Engineer: This site on the L-amino acid N-acyltransferase YncA from Paraliobacillus ryukyuensis mixes aromatic and aliphatic side chains with charges of both signs. A binder has to cover greasy surface without stranding those charges away from water.

The target is: MKIREAVLGDHQAIAKVHVDSWRETYRGIVPQTYLNQLSYADRATLWEKIIASDNTVFVAENEAGDIIGFGNGGKERSGDYPNYQGEVYALYLLTDYQQHGIGKKIVKEIASHLKGLQLNGVLIWVLADNPSVGFYQAIGGKKVDEESVDIGGKQLIEAAYGFDQTIFKS

The starting 76-residue minibinder is: QKDSYTMTYKDKTAFVRDKNGNVVKTVDLSGKFKGDEILKLLTDALKEARGDNDELTHDQRMDVLAVFYLYYGRYL

Analyst: The structures and binding outcomes here are all computed, with no measurements behind them.

Engineer: With Ala66Glu and Leu70Glu in the binder's second helix, is predicted binding stronger or weaker?

Analyst: Much weaker. Ala66 rests against target Lys49 and Leu70 against target Asn55, but the variant has no reliable bound position. Burying two carboxylates is probably costly, though their effects can't be separated.

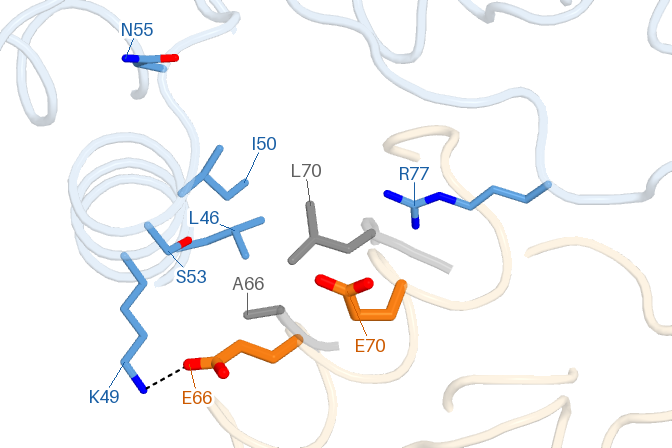
Ala66Glu and Leu70Glu, with old side chains gray, new ones orange, and target residues including Lys49, Ile50 and Asn55 blue. Dashes in these pictures mark polar contacts in a single prediction; the text follows the consensus of the predictions, so the two can differ.

Engineer: If we make His58Tyr in that helix, do we lose predicted affinity?

Analyst: No, we gain it. Histidine hydrogen-bonds to target Asp42, while tyrosine bonds to both Asp42 and Thr45. Its longer reach seems to suit this polar patch. This variant becomes the parent, the design that further mutations build on.

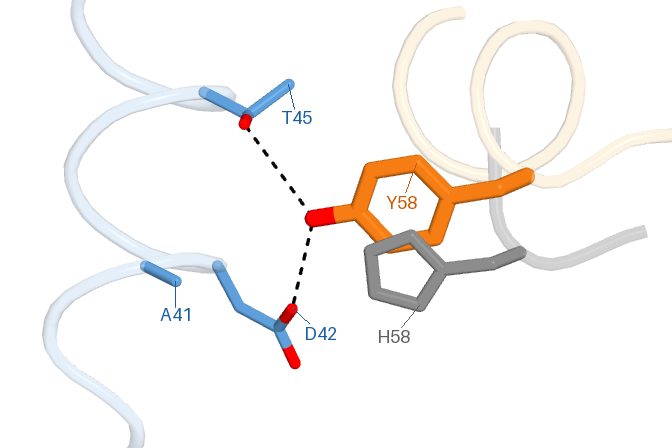
His58Tyr beside target Asp42 and Thr45.

Engineer: Describe the change in predicted affinity from Arg74Leu, in the binder's tail loop.

Analyst: It falls. Arginine lies against target Trp125 and forms salt bridges with Glu147 and Glu158. Leucine only grazes target Val149 and Glu158. A new bond from binder Leu76's backbone to target Arg43 apparently can't replace the charge pairing.

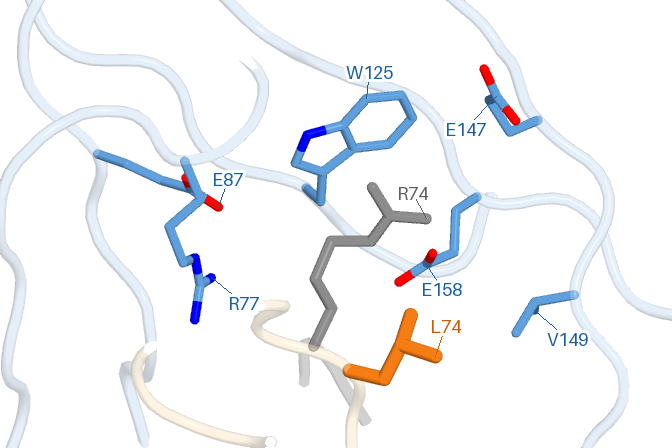
Arg74Leu near target Trp125, Glu147, Val149 and Glu158.

Engineer: Would Tyr72Phe with Arg74Met, both in that loop, hurt the modelled grip?

Analyst: Yes, badly. Either ring at 72 just brushes target Arg77. Methionine keeps none of arginine's partners, and binder Leu76 loses its backbone bond to target His18. Position 74 is the likelier cause, though it isn't isolated here.

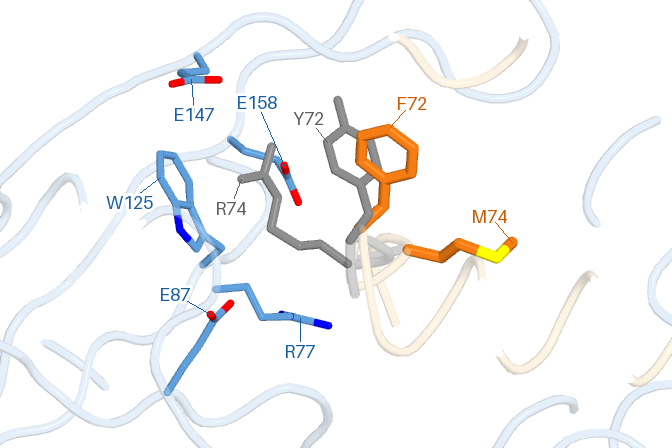
Tyr72Phe and Arg74Met with target Arg77, Trp125, Glu147 and Glu158.

Engineer: For predicted binding, is Arg74Trp an upgrade or a downgrade?

Analyst: A downgrade. Tryptophan finds target Ile151 but gives up Trp125 and both salt bridges. Binder Tyr75 also loses target Val149 and Ile151, although Leu76 gains a backbone bond to target Arg43. Bulk seems a poor substitute for charge.

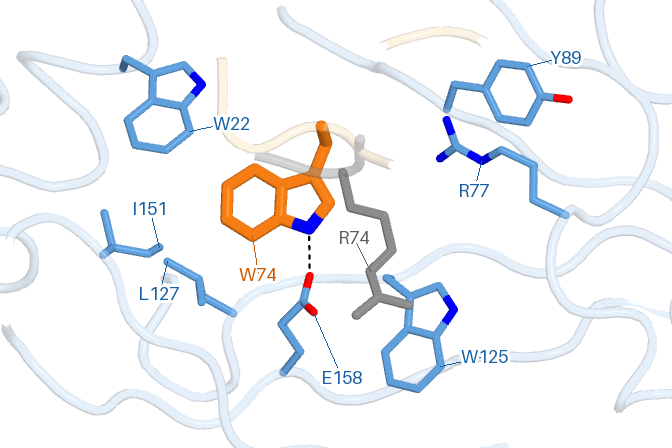
Arg74Trp among target Trp125, Ile151 and Glu158.

Engineer: Would Arg74Ser be worth keeping?

Analyst: No, predicted binding declines. Serine makes no lasting contact. It is polar, but presumably too short to reach the target glutamates that arginine bridges.

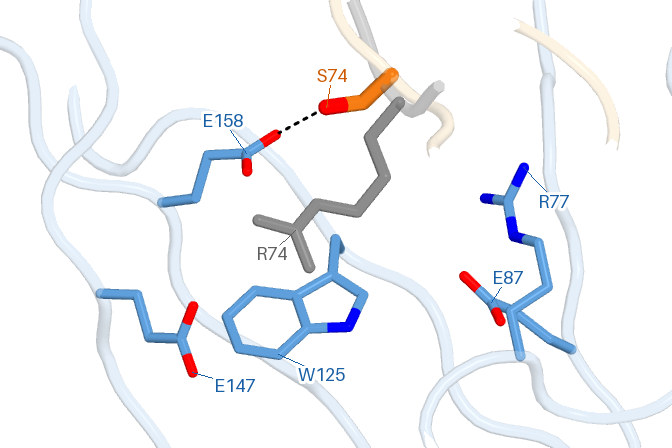
Arg74Ser with target Trp125, Glu147 and Glu158.

Engineer: Would Met62Lys with Asp63Ser, in the second helix, make a stronger or weaker binder?

Analyst: Far weaker, by prediction. Met62 nestles among target Asp42, Thr45, Leu46 and Lys49, and Asp63 pairs with that lysine. The variant has no dependable placement on the target. Plausibly, adding a positive charge near Lys49 while removing an acidic partner spoils this patch.

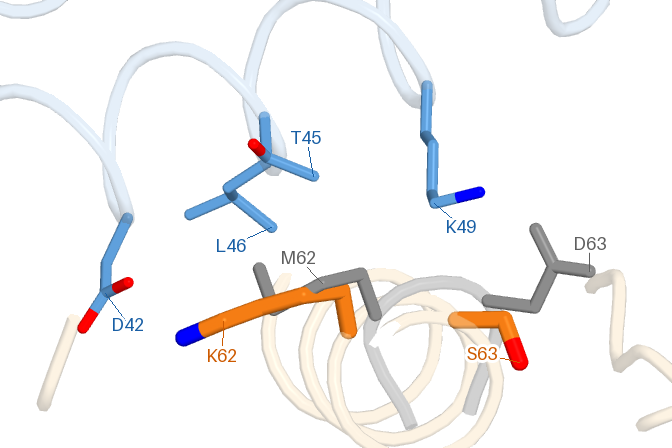
Met62Lys and Asp63Ser facing target Asp42, Thr45, Leu46 and Lys49.

Engineer: If we make Tyr72Lys and Tyr75Phe in the tail, do we lose affinity?

Analyst: No, we're predicted to gain it. Position 72 still only skims target Arg77, but the tail rearranges. Tyr75 lies against target Trp22, Val149, Ile151 and Glu158, whereas Phe75 meets target His18, Leu46, Trp47 and Ile50, its backbone bonding to Trp22 and Tyr92. Binder Leu76 trades target His18 and Leu46 for Trp22 and Glu158. Dropping the hydroxyl may let the ring enter a greasier spot, but neither mutation is tested alone. Both enter the parent.

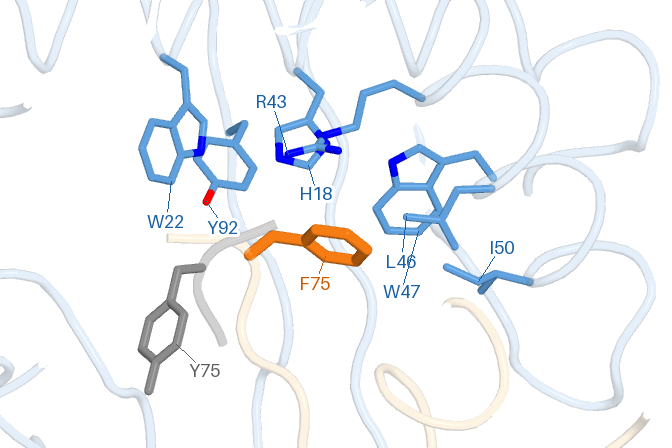
Tyr75Phe amid target His18, Trp22, Leu46, Trp47 and Ile50.

Engineer: How does predicted affinity respond to Tyr58Lys with Asp59Tyr, in the second helix?

Analyst: It drops. Lys58 makes a salt bridge with target Asp42, replacing tyrosine's packing and hydrogen bonds with Asp42 and Thr45. Position 59 swaps its salt bridge with target Lys49 for a hydrogen bond and packing. Binder Phe75 also shifts toward target Trp22, so the loss has several possible sources.

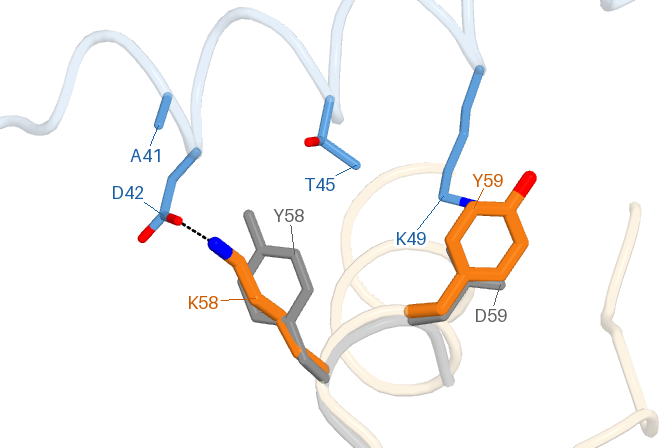
Tyr58Lys and Asp59Tyr beside target Asp42, Thr45 and Lys49.

Engineer: Would Leu76Ile, at the binder's tip, hurt its grip?

Analyst: No, binding is expected to hold steady. Leucine touches target Trp22, Val149, Ile151 and Glu158. Isoleucine instead meets His18 and Leu46, with a backbone bond to Arg43. Binder Phe75 moves the opposite way, suggesting that the two can trade places at little cost. The parent keeps leucine.

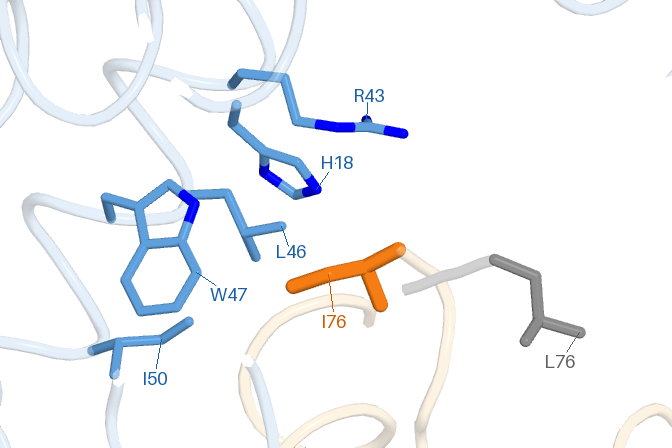
Leu76Ile, with the old binder laid onto the new pose, near target His18, Arg43 and Leu46.

Engineer: Is Arg74His with Leu76Phe an upgrade or a downgrade?

Analyst: Neither; the prediction is a sideways move. Histidine loses the salt bridges but stays against target Trp125 and hydrogen-bonds to Glu158, which may explain the tolerance. Phe76 exchanges leucine's packing for a backbone bond to target Trp22, and binder Phe75 loses target Trp47 and Ile50. Compensation between the mutations is possible. Neither is kept.

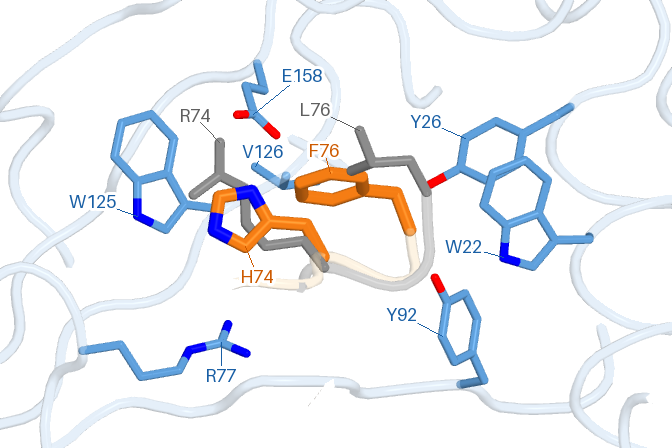
Arg74His and Leu76Phe with target Trp22, Trp125 and Glu158.

Engineer: Would Tyr69Phe with Tyr71Phe, late in the second helix, be worth adopting?

Analyst: Not especially; predicted binding barely changes, and the parent stays. Phe69 loses the hydrogen bond to target Asn72 but retains packing against Trp47, Ile50 and Tyr89 and its backbone bond to Arg77. Position 71 hardly reaches the target either way, while binder Phe75 slides toward target Trp22. At 69, the ring seems to matter more than the hydroxyl.

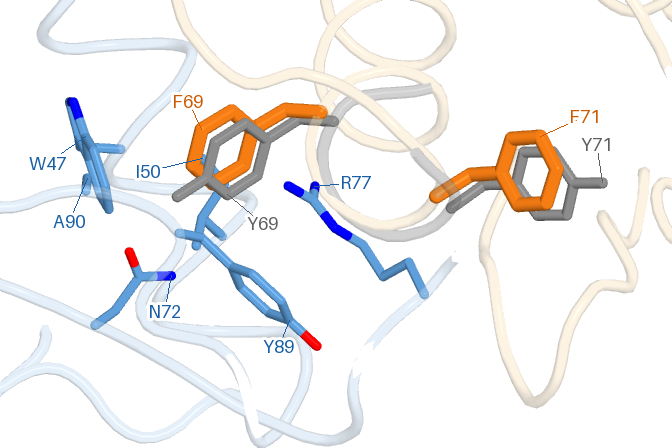
Tyr69Phe and Tyr71Phe near target Trp47, Ile50, Asn72, Arg77 and Tyr89.

Engineer: With Leu39Met in the first helix and Met62Tyr in the second, is binding stronger or weaker?

Analyst: Stronger, as modelled, and both join the parent. Neither residue at 39 holds a target contact. Tyr62 keeps methionine's four neighbours. Elsewhere, binder Thr8 and the Tyr9 backbone engage target Ser53, and binder Ala66 reaches target Ile50, though the tail loses some packing. The broad ring may seat the binder differently, but the gain belongs to the pair.

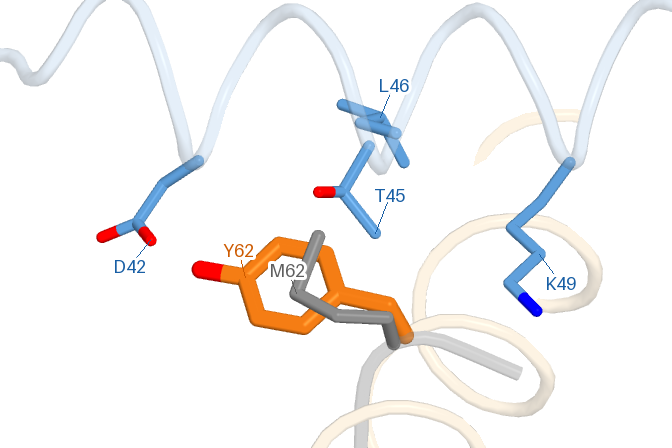
Met62Tyr against target Asp42, Thr45, Leu46 and Lys49.

Engineer: If we make the reversions Tyr62Met and Lys72Tyr, do we lose affinity?

Analyst: Yes, predicted affinity falls. Both positions keep their neighbours, but the new contacts with target Ser53 and Ile50 disappear. Binder Met39 is still present, so it apparently can't sustain them alone.

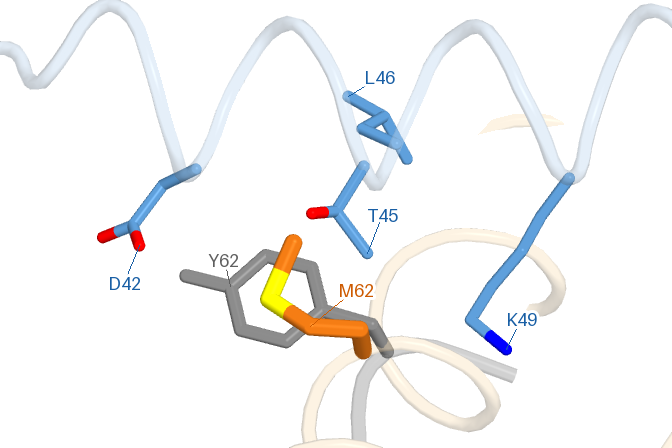
Tyr62Met beside target Asp42, Thr45, Leu46 and Lys49.

Engineer: Describe the change in predicted affinity from Tyr62Ile alone.

Analyst: It falls sharply. Isoleucine touches the same target residues, yet binder Thr8 and Tyr9 release target Ser53, and binder Asp59 loses its salt bridge to target Lys49. This isolates position 62, where hydrophobicity appears insufficient. A side chain branched close to the backbone may fit this helix and surface less well than tyrosine or methionine.

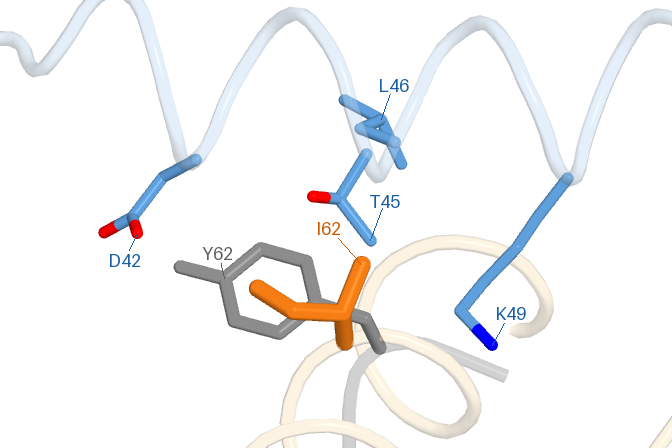
Tyr62Ile facing target Asp42, Thr45, Leu46 and Lys49.

Engineer: Would Tyr9Arg in the first strand, with Gly73Ile in the tail, hurt the modelled grip?

Analyst: Yes, severely. Arg9 loses the backbone bond to target Ser53 and merely grazes Asp54 and Asn55. Ile73 keeps glycine's backbone bond to target Arg77, but binder Thr8, Lys12 and Ala66 each lose a contact. A disturbed strand or a stiffer loop could be responsible.

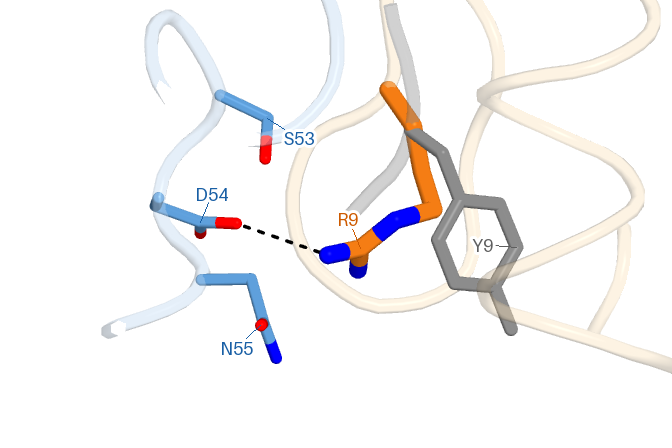
Tyr9Arg near target Ser53, Asp54 and Asn55.

Engineer: Is Asp63Glu with Arg74Met an upgrade or a downgrade?

Analyst: A large predicted downgrade. Glu63 preserves the salt bridge with target Lys49. Met74 removes a like-charge encounter with target Arg77, but forfeits Trp125 and both glutamates. Binder Lys32 also loses its salt bridge to target Asp80, and binder Tyr62 and Gly73 each lose a contact. The earlier single mutations point toward position 74, without clearing Glu63.

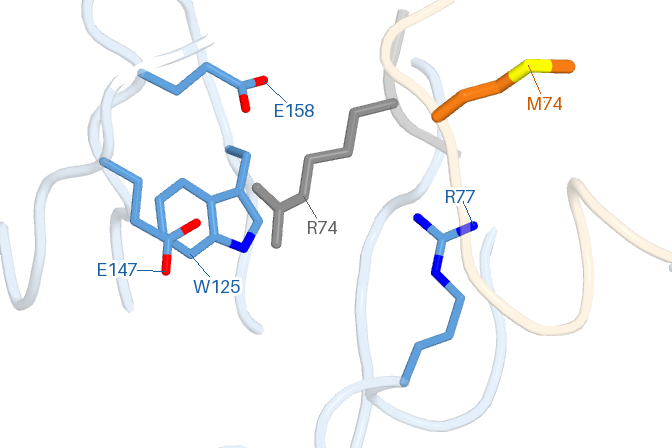
Arg74Met with target Arg77, Trp125, Glu147 and Glu158.

Engineer: Would Tyr58Trp be worth keeping?

Analyst: No, predicted binding declines steeply. Tyrosine bonds to target Asp42 and Thr45, while tryptophan finds no stable partner. The contacts with target Ser53 and binder Asp59's salt bridge go too. The larger ring probably can't place its hydrogen-bond donor where tyrosine does.

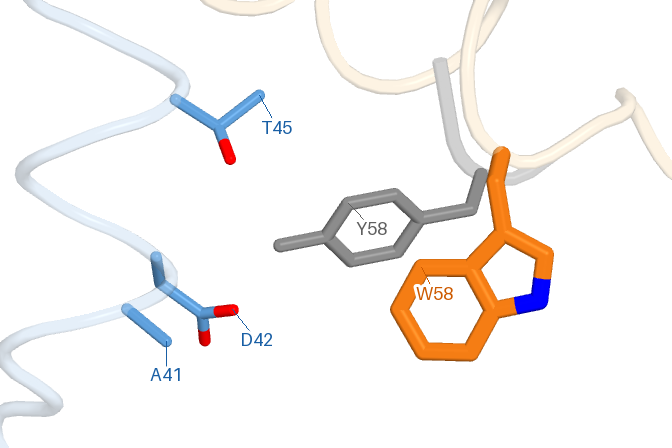
Tyr58Trp beside target Ala41, Asp42 and Thr45.

Engineer: Which design comes out best overall?

Analyst: The one carrying Leu39Met, His58Tyr, Met62Tyr, Tyr72Lys and Tyr75Phe. It is predicted to bind far better than the start, with a confidently modelled interface.

Its sequence is: QKDSYTMTYKDKTAFVRDKNGNVVKTVDLSGKFKGDEIMKLLTDALKEARGDNDELTYDQRYDVLAVFYLYKGRFL

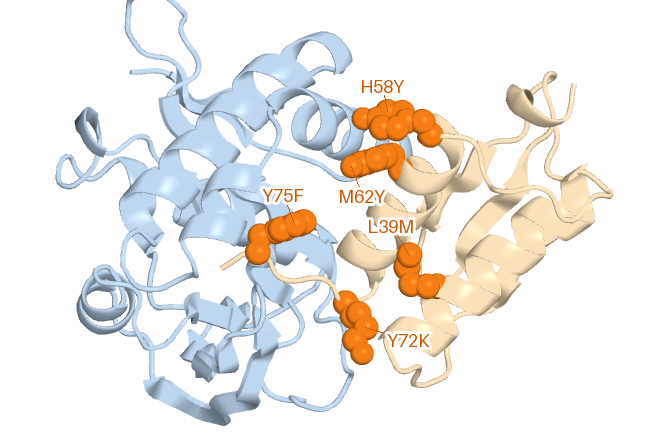
The whole final complex, with the target pale blue, the binder pale orange, and side chains that differ from the start as orange spheres.

Engineer: So what does this target want from a binder?

Analyst: Along the target helix bearing Asp42 and Lys49, the predictions favor tyrosine at binder position 58 for hydrogen bonding and tyrosine at 62 for packing. They support keeping acids at 59 and 63 to pair with target Lys49, nonpolar residues at 66 and 70, and an aromatic ring at 69, though those positions change only in paired mutations.

In the binder's tail, they favor arginine at 74, spanning target Trp125, Glu147 and Glu158; histidine is comparable in one paired variant. Phenylalanine at 75, which arrives with Lys72, and a hydrophobic residue at 76 suit the end of the chain, though their placement varies.

They disfavor leucine, tryptophan, serine and probably methionine at 74, isoleucine at 62, and tryptophan at 58. Paired mutations that put charges at 62, or at 66 and 70, also fare poorly, as does replacing binder Tyr9 and Gly73 with arginine and isoleucine.